Client: The target is a bacterial pentapeptide repeat-containing protein, or possibly one domain of it: MDQADFLDDPIFHHLRNNNVEKFSQEMMRRGKVVLEGANFRGVDFQAFPLDTLFLKACYLRDANLRGCDIRHWDLEGSSIHHARIGGTYFPDDVEPDELMMSHTLGTRIRARLNHRVVVGATRKKPAEGA

The starting binder is an 89-residue minibinder: NPLARKLRREHRKLVKVAEKTSERIHGQIDNGGSWTAAELEAVTEANDELVALLFAFGRNAGDLALQKEIIAEAKAVKKEIKKLIAAAD

Predicted starting complex, target first:
């Protein structure tokens, strides 16, 4: 029931509880809010004013992003598995294949695209440090 | 072409492995689970690699030699995923 990525921020709770009024009031007080690593499974973003909300590396499985403008979000490490994404405006730094992989198979998006898989490439990353 | 048909069949099997692994990962996230954060990260990273290989397979239609190599690598990643899950469970 509780998840490791539940935040103690009122904005996070207003989003998860679909409370647009309290969200808007809190956003007016704070101006700009960044939430990182949060569990937004199944959250309906469609009715919320998102222009000053910035998400980073968030779990968006089953979320409703239909028609949302999220071009200012940082999707690196985010998953959009089964999200509703019809008409969604995605950040320019995310390749379409990354969106499709994440949407269909639940992968974490690699917005910083030098990570294309090449046969034999595993030798480029040693298995461990120290 | 018998090789092409074989590789597409193997690809479909590996896609199902990635789907099932994704459901295990999201089950740990959504419903809470016994995997440590390090275990969850390791399985997630391996499955992300598997999926990238499976999409690379599709991008290389018409190059059966490369597709064969991609399938071999994807099978190796599948084996690693099974090992990681067995250790985490």
């Amino acid at each position: 029931m509780d998840q490791a990525d539940f935040l103690d921020d009122p904005i996070f709770h207003h989003l998860r509880n679909n409370n647009v009024e309290k969200f808007s009031q809190e956003m007016m007080r704070r101006g700009k809010v960044v939430l990182e690593g949060a569990n937004f499974r199944g959250v309906d973003f469609q009715a919320f004013p998102l222009d000053t909300l910035f998400l980073k590396a968030c779990y968006l499985r089953d979320a409703n992003l239909r028609g949302c403008d999220i071009r200012h979000w940082d999707l690196e490490g985010s998953s959009i598995h089964h999200a509703r994404i019809g008409g969604t405006y995605f950040p320019d730094d995310v390749e379409p294949d990354e969106l499709m992989m994440s949407h269909t198979l639940g992968t974490r998006i690699r917005a910083r695209l030098n990570h294309r898989v090449v046969v034999g490439a595993t030798r480029k990353k040693p298995a461990e440090g120290a | 072409n018998p090789l092409a048909r074989k590789l597409r069949r193997e690809h479909r099997k590996l896609v199902k492995v990635a789907e099932k692994t994704s459901e295990r990962i999201h089950g740990q996230i959504d419903n809470g689970g016994s995997w440590t954060a390090a275990e969850l990260e390791a399985v997630t990273e391996a499955n992300d690699e598997l999926v990238a290989l499976l999409f690379a397979f599709g991008r290389n239609a018409g190059d059966l030699a490369l597709q064969k190599e991609i399938i071999a690598e994807a099978k190796a990643v599948k084996k690693e995923i099974k090992k990681l899950i067995a250790a985490a469970d």

Where does it sit?

Consultant: Its first two helices lie against the target's helical stretch from D97 to L105 and loops carrying R41, Y59, R61 and R108. Every structure and binding effect here is computed, not measured.

Client: What about D30->R in the binder's first helix? The aspartate forms a salt bridge with target R41.

Consultant: Computed binding goes down sharply, and no reliable pose emerges. The swap probably turns attraction to that arginine into repulsion. The start remains the current lead.

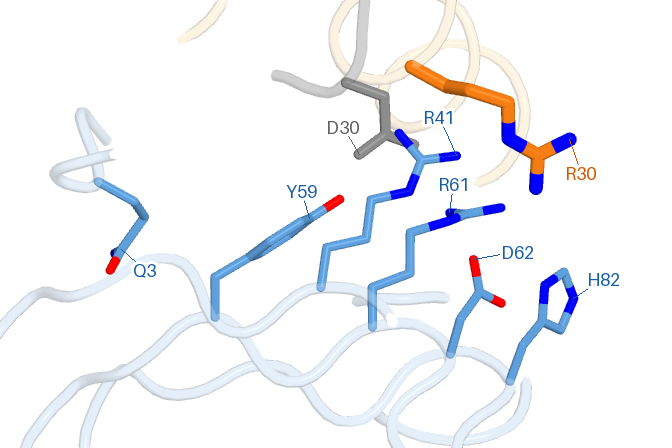
Binder D30->R, old side chain gray and new orange, with target residues including R41, Y59 and R61 in blue. Throughout, dashed lines are the polar contacts of just the one model drawn; only those that persist from model to model count as bonds in the text.

Client: And H26->N, a turn away? The histidine hydrogen-bonds to target Y59 and rests against R61.

Consultant: This candidate is more likely to bind, by the model, and becomes the current lead. Asparagine keeps both partners, packs against target Y59 and adds a hydrogen bond to H81. A compact polar group seems to fit better than the ring.

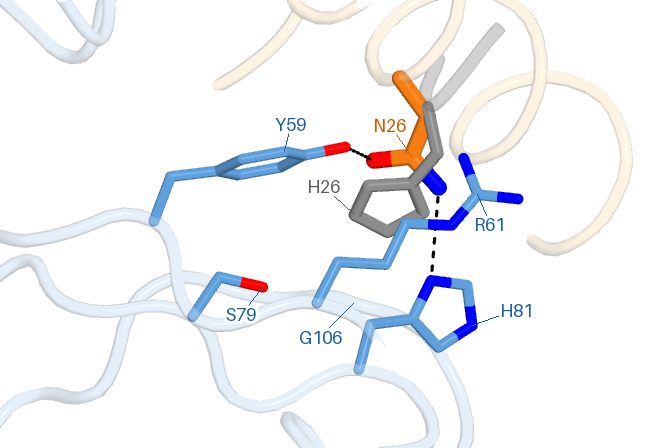
Binder H26->N beside target Y59, R61 and H81.

Client: R59->L changes a second-helix arginine that pairs with target D97. What happens?

Consultant: It is predicted to destabilize the complex greatly, so it is dropped. Leucine only grazes that aspartate and has no charge to sustain the salt bridge, which likely explains the loss.

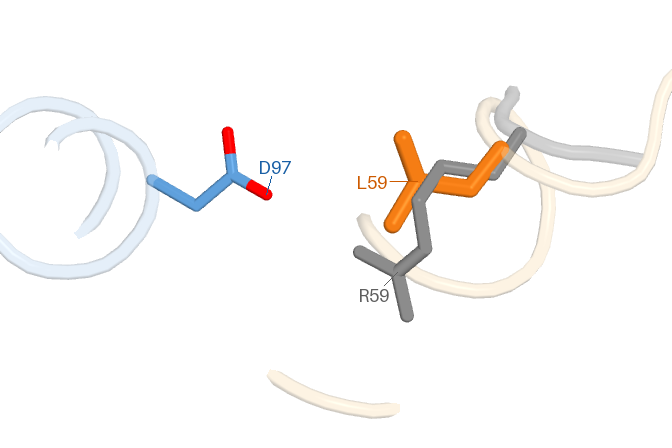
Binder R59->L near target D97.

Client: What of E41->K in the same helix? The glutamate hydrogen-bonds to the target's M1 backbone and bridges to R108.

Consultant: That is expected to hurt, and the lead stays. Lysine finds no lasting contact, presumably because it now shares the charge of target R108.

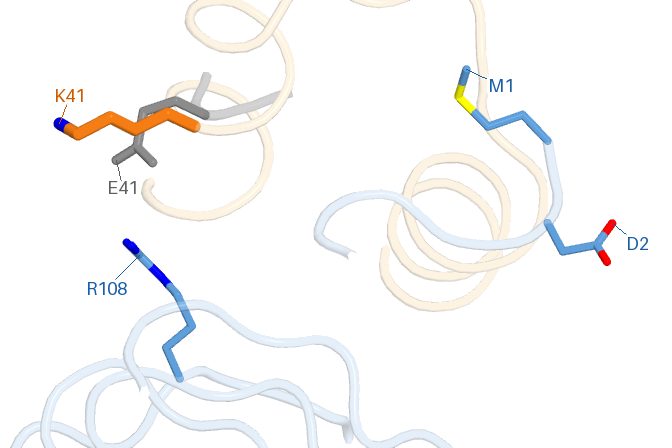
Binder E41->K with target M1, D2 and R108.

Client: How does E73->A fare? This third-helix residue has no steady contact with the target.

Consultant: Computed binding falls steeply, so the swap is discarded. Alanine makes no steady contact either, yet the binder shifts position. The contacts don't explain it.

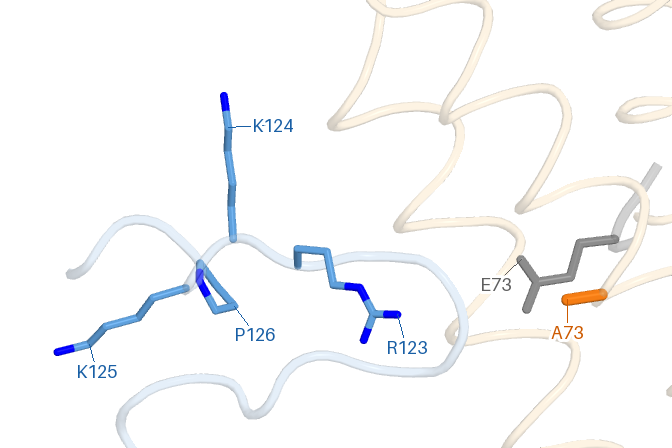
Binder E73->A with target R123, K124, K125 and P126.

Client: And E73->V, at that same position off the interface?

Consultant: It too is much less likely to bind, by the model, and is set aside. The pose moves while valine stays out of contact. Both swaps remove a negative charge, which might matter for the binder's fold or for long-range attraction, but that is conjecture.

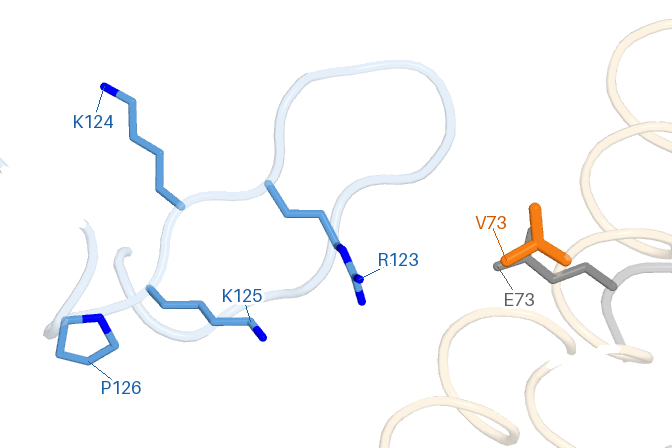
Binder E73->V with target R123 through P126.

Client: Take D48->E in the second helix. The aspartate packs against target T107, hydrogen-bonds to the R108 backbone and pairs with its side chain.

Consultant: Computed binding is about level, so the lead is unchanged. Glutamate preserves those interactions and adds packing against target R108, while binder A18 meets target L105. Either acid apparently serves.

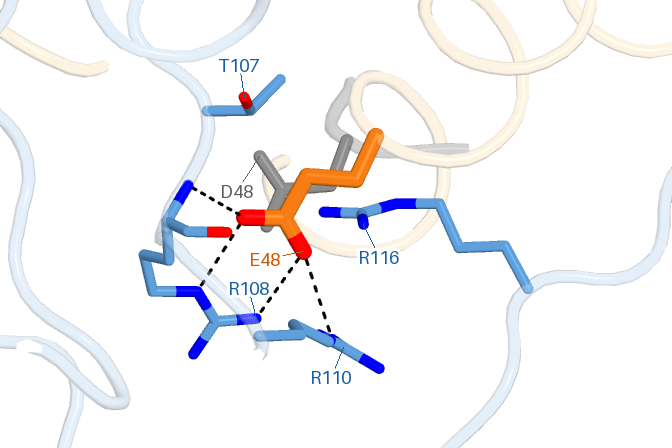
Binder D48->E beside target T107 and R108.

Client: What does V51->F do? This second-helix valine nestles among target M101, L105 and T107.

Consultant: It is expected to hurt badly and is not kept. The model cannot place the binder with confidence. The ring is hydrophobic but probably too large for the space valine fills.

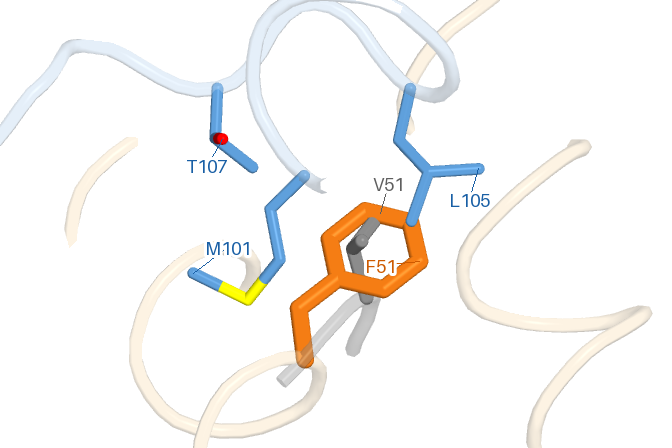
Binder V51->F among target M101, L105 and T107.

Client: And S22->F in the first helix, where serine hydrogen-bonds to the backbone of target L105?

Consultant: The candidate is far less likely to bind, by the model, so serine stays. There is no dependable pose. A side chain so near the target's backbone likely has no room to grow into a ring.

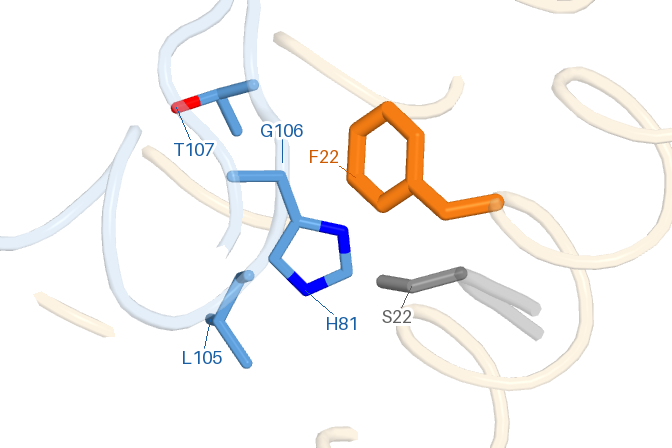
Binder S22->F near target H81, L105, G106 and T107.

Client: E49->F replaces a second-helix glutamate that has no regular partner on the target. What is the prediction?

Consultant: Computed binding drops a long way, and the lead holds. The pose changes, though phenylalanine gains no steady contact, leaving the cause unclear.

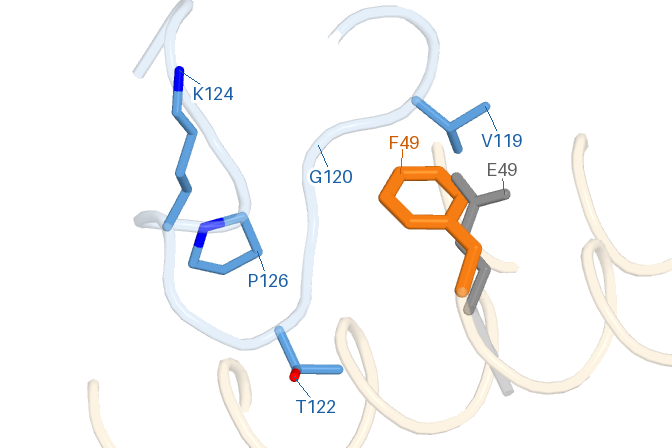
Binder E49->F with target V119, T122 and K124.

Client: How about N26->E? The asparagine hydrogen-bonds to target Y59 and H81 and lies against Y59 and R61.

Consultant: This is predicted to stabilize the complex, giving a new current lead. Glutamate packs against target Y59, R61 and H81, keeps the H81 hydrogen bond and forms a salt bridge with R61. That pairing plausibly outweighs losing the Y59 hydrogen bond and having binder E41 near the like charge of target D2.

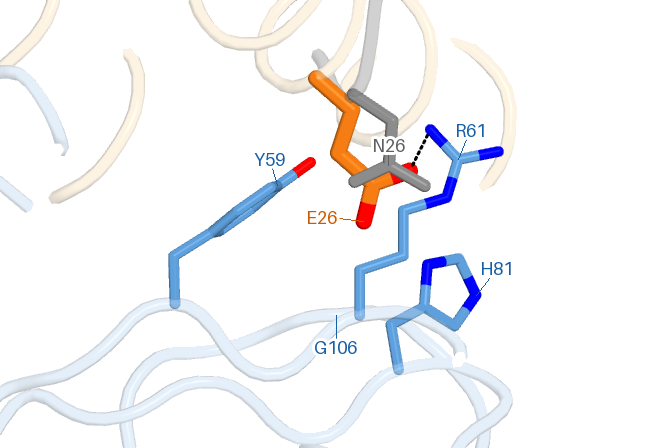
Binder N26->E beside target Y59, R61 and H81.

Client: Suppose R8->Q and N31->F come together. Both are in the first helix, and neither original residue steadily touches the target.

Consultant: The pair is expected to make little difference and is not carried forward. Glutamine stays clear and phenylalanine merely brushes target R41, so the interface hardly changes.

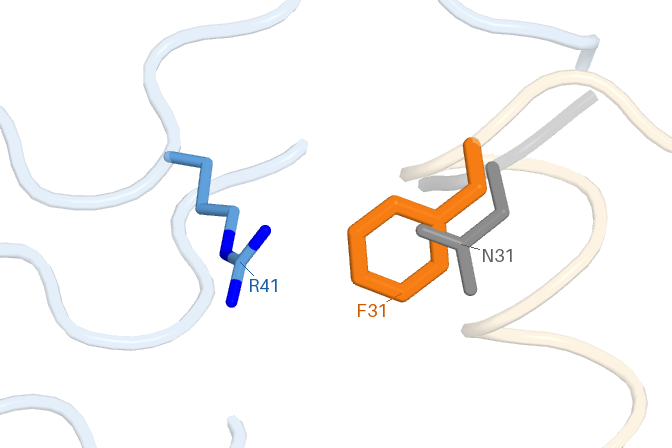
Binder N31->F near target R41.

Client: What about E26->N with E45->D? Binder E26 engages target Y59, R61 and H81, while E45, in the second helix, just skims R108.

Consultant: Together they are predicted to destabilize the complex severely, leaving no trustworthy pose, and both are dropped. The salt bridge from binder E26 is forfeited, but an earlier lead managed with N26, so suspicion falls on E45->D. Aspartate is shorter and less favorable in a helix, which may contribute.

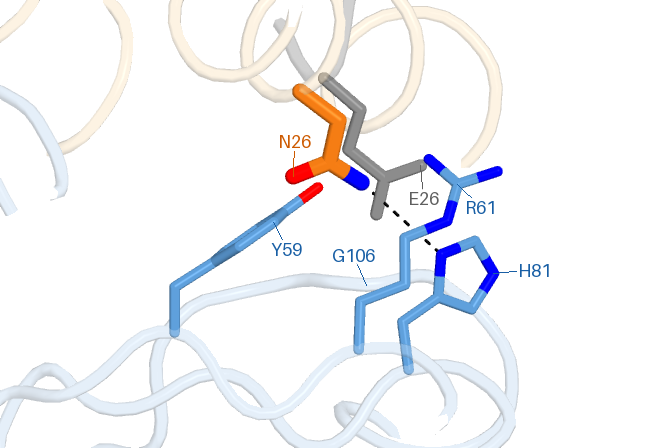
Binder E26->N with target Y59, R61 and H81.

Client: And S22->A with G62->D? The serine has its hydrogen bond to the target's L105 backbone, and the loop glycine has no steady contact.

Consultant: Computed binding barely moves, and the lead stands. Alanine only lightly touches target L105, the aspartate stays off the interface, and binder E41 no longer crowds target D2. Unless the effects cancel, small size matters more than hydrogen bonding at binder position 22.

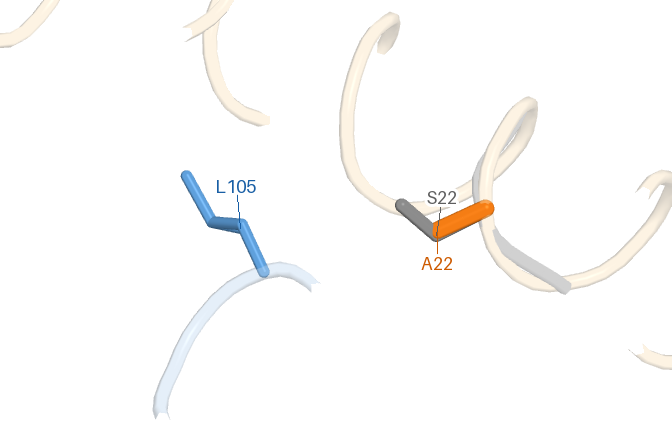
Binder S22->A beside target L105.

Client: What does D30->K give? In the current lead, that aspartate bridges to target R41 and R61 and hydrogen-bonds to Y59.

Consultant: It is expected to hurt greatly and is rejected. As with arginine here, no convincing pose appears, consistent with a positive charge being repelled by the target's arginines.

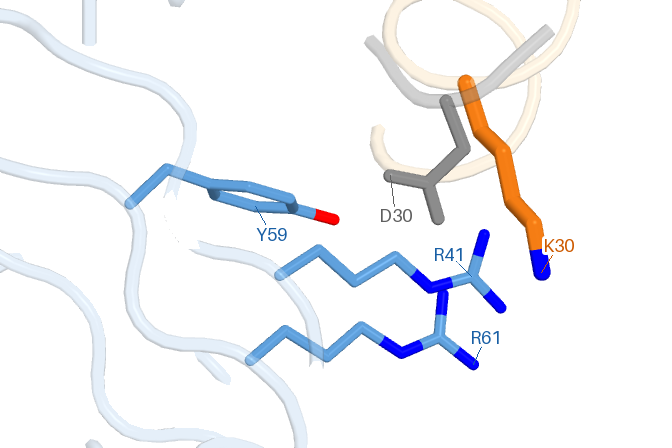
Binder D30->K laid onto the lead's pose, with target R41, Y59 and R61.

Client: What if N31->F is paired with D48->E? The asparagine has no steady partner, and the aspartate holds target T107 and R108.

Consultant: Computed binding goes up, and both swaps enter the current lead. Phenylalanine grazes target R41, while glutamate keeps the old contacts and adds packing on R108. The binder repositions: its I29 packs against target Q3, its E41 and T44 hydrogen-bond to Q3, and E41 escapes target D2. That fit may explain the gain. Both swaps appeared in earlier candidates with no predicted benefit, so neither earns sole credit.

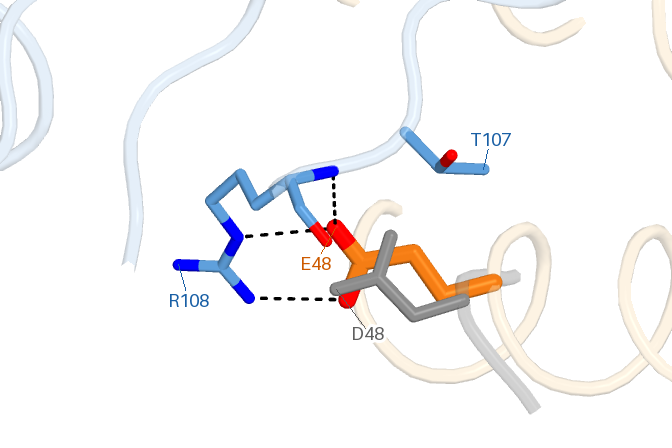
Binder D48->E with target T107 and R108.

Client: How does A18->P go? This first-helix alanine makes only glancing contact with target L105.

Consultant: It is predicted to destabilize the complex strongly, so alanine remains. Proline does pack against target L105, but the pose shifts and binder E41 loses its hydrogen bond to target Q3. Proline probably distorts the helix.

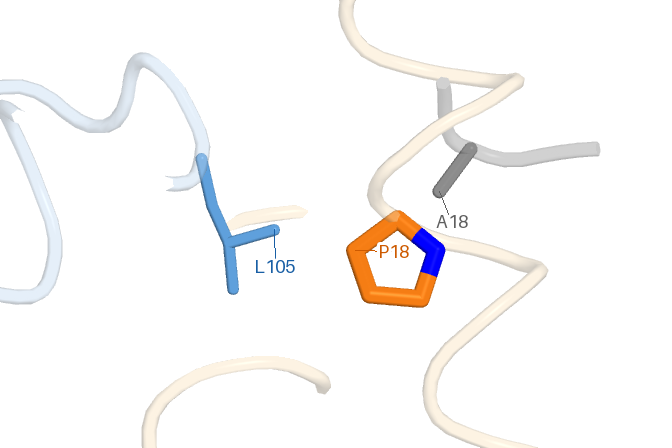
Binder A18->P beside target L105.

Client: And E45->G with E48->Q? Binder E45 skims target R108, while E48 packs against T107 and holds R108 by both backbone and side chain.

Consultant: This candidate is much less likely to bind, by the model, and is not adopted. Glycine has no steady contact, and glutamine retains only target T107. The binder moves, and its I29, L40 and E41 lose target Q3. The missing charges and a helix loosened by glycine could both be responsible.

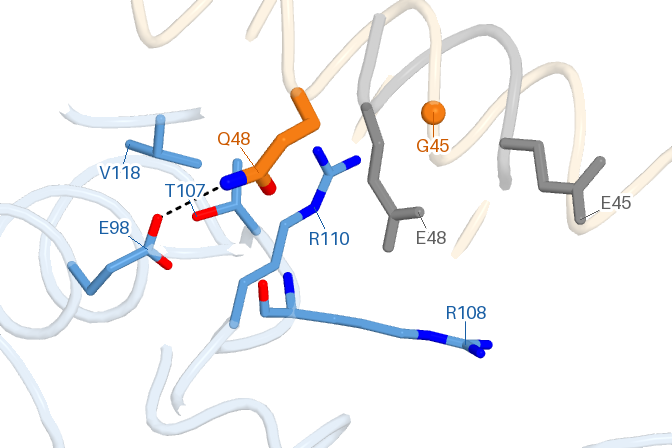
Binder E48->Q and E45->G with target residues including T107, R108 and R110.

Client: Which design comes out best overall?

Consultant: The one carrying H26->E, N31->F and D48->E. It has a confidently modelled interface and is far more likely to bind than the start, by the model: NPLARKLRREHRKLVKVAEKTSERIEGQIDFGGSWTAAELEAVTEANEELVALLFAFGRNAGDLALQKEIIAEAKAVKKEIKKLIAAAD

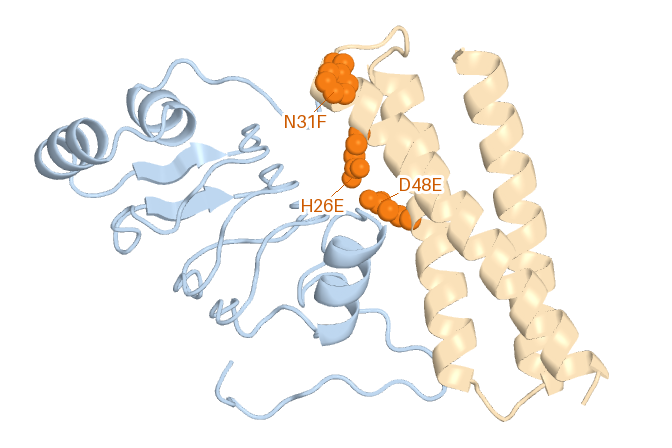
The final complex, with the target pale blue, the binder pale orange and side chains that differ from the start as orange spheres.

Client: So what does this target want from a binder?

Consultant: The predictions favor matched charges around a snug hydrophobic patch. That means acids at binder positions 26 and 30 for target R61 and R41, acids at 41 and 48 for target R108, and arginine at 59 for target D97. Binder V51 and F55 cover the patch formed by target M100, M101, L105 and T107, with a small residue at binder position 22 beside it. Binder I29, L40, E41 and T44 meet the target's N-terminus around Q3.

The predictions disfavor positive charge at binder positions 30 and 41, leucine at 59, bulky rings at 22 and 51, and proline at 18. They also favor leaving binder E45, E49 and E73 alone, although these residues make little or no direct contact.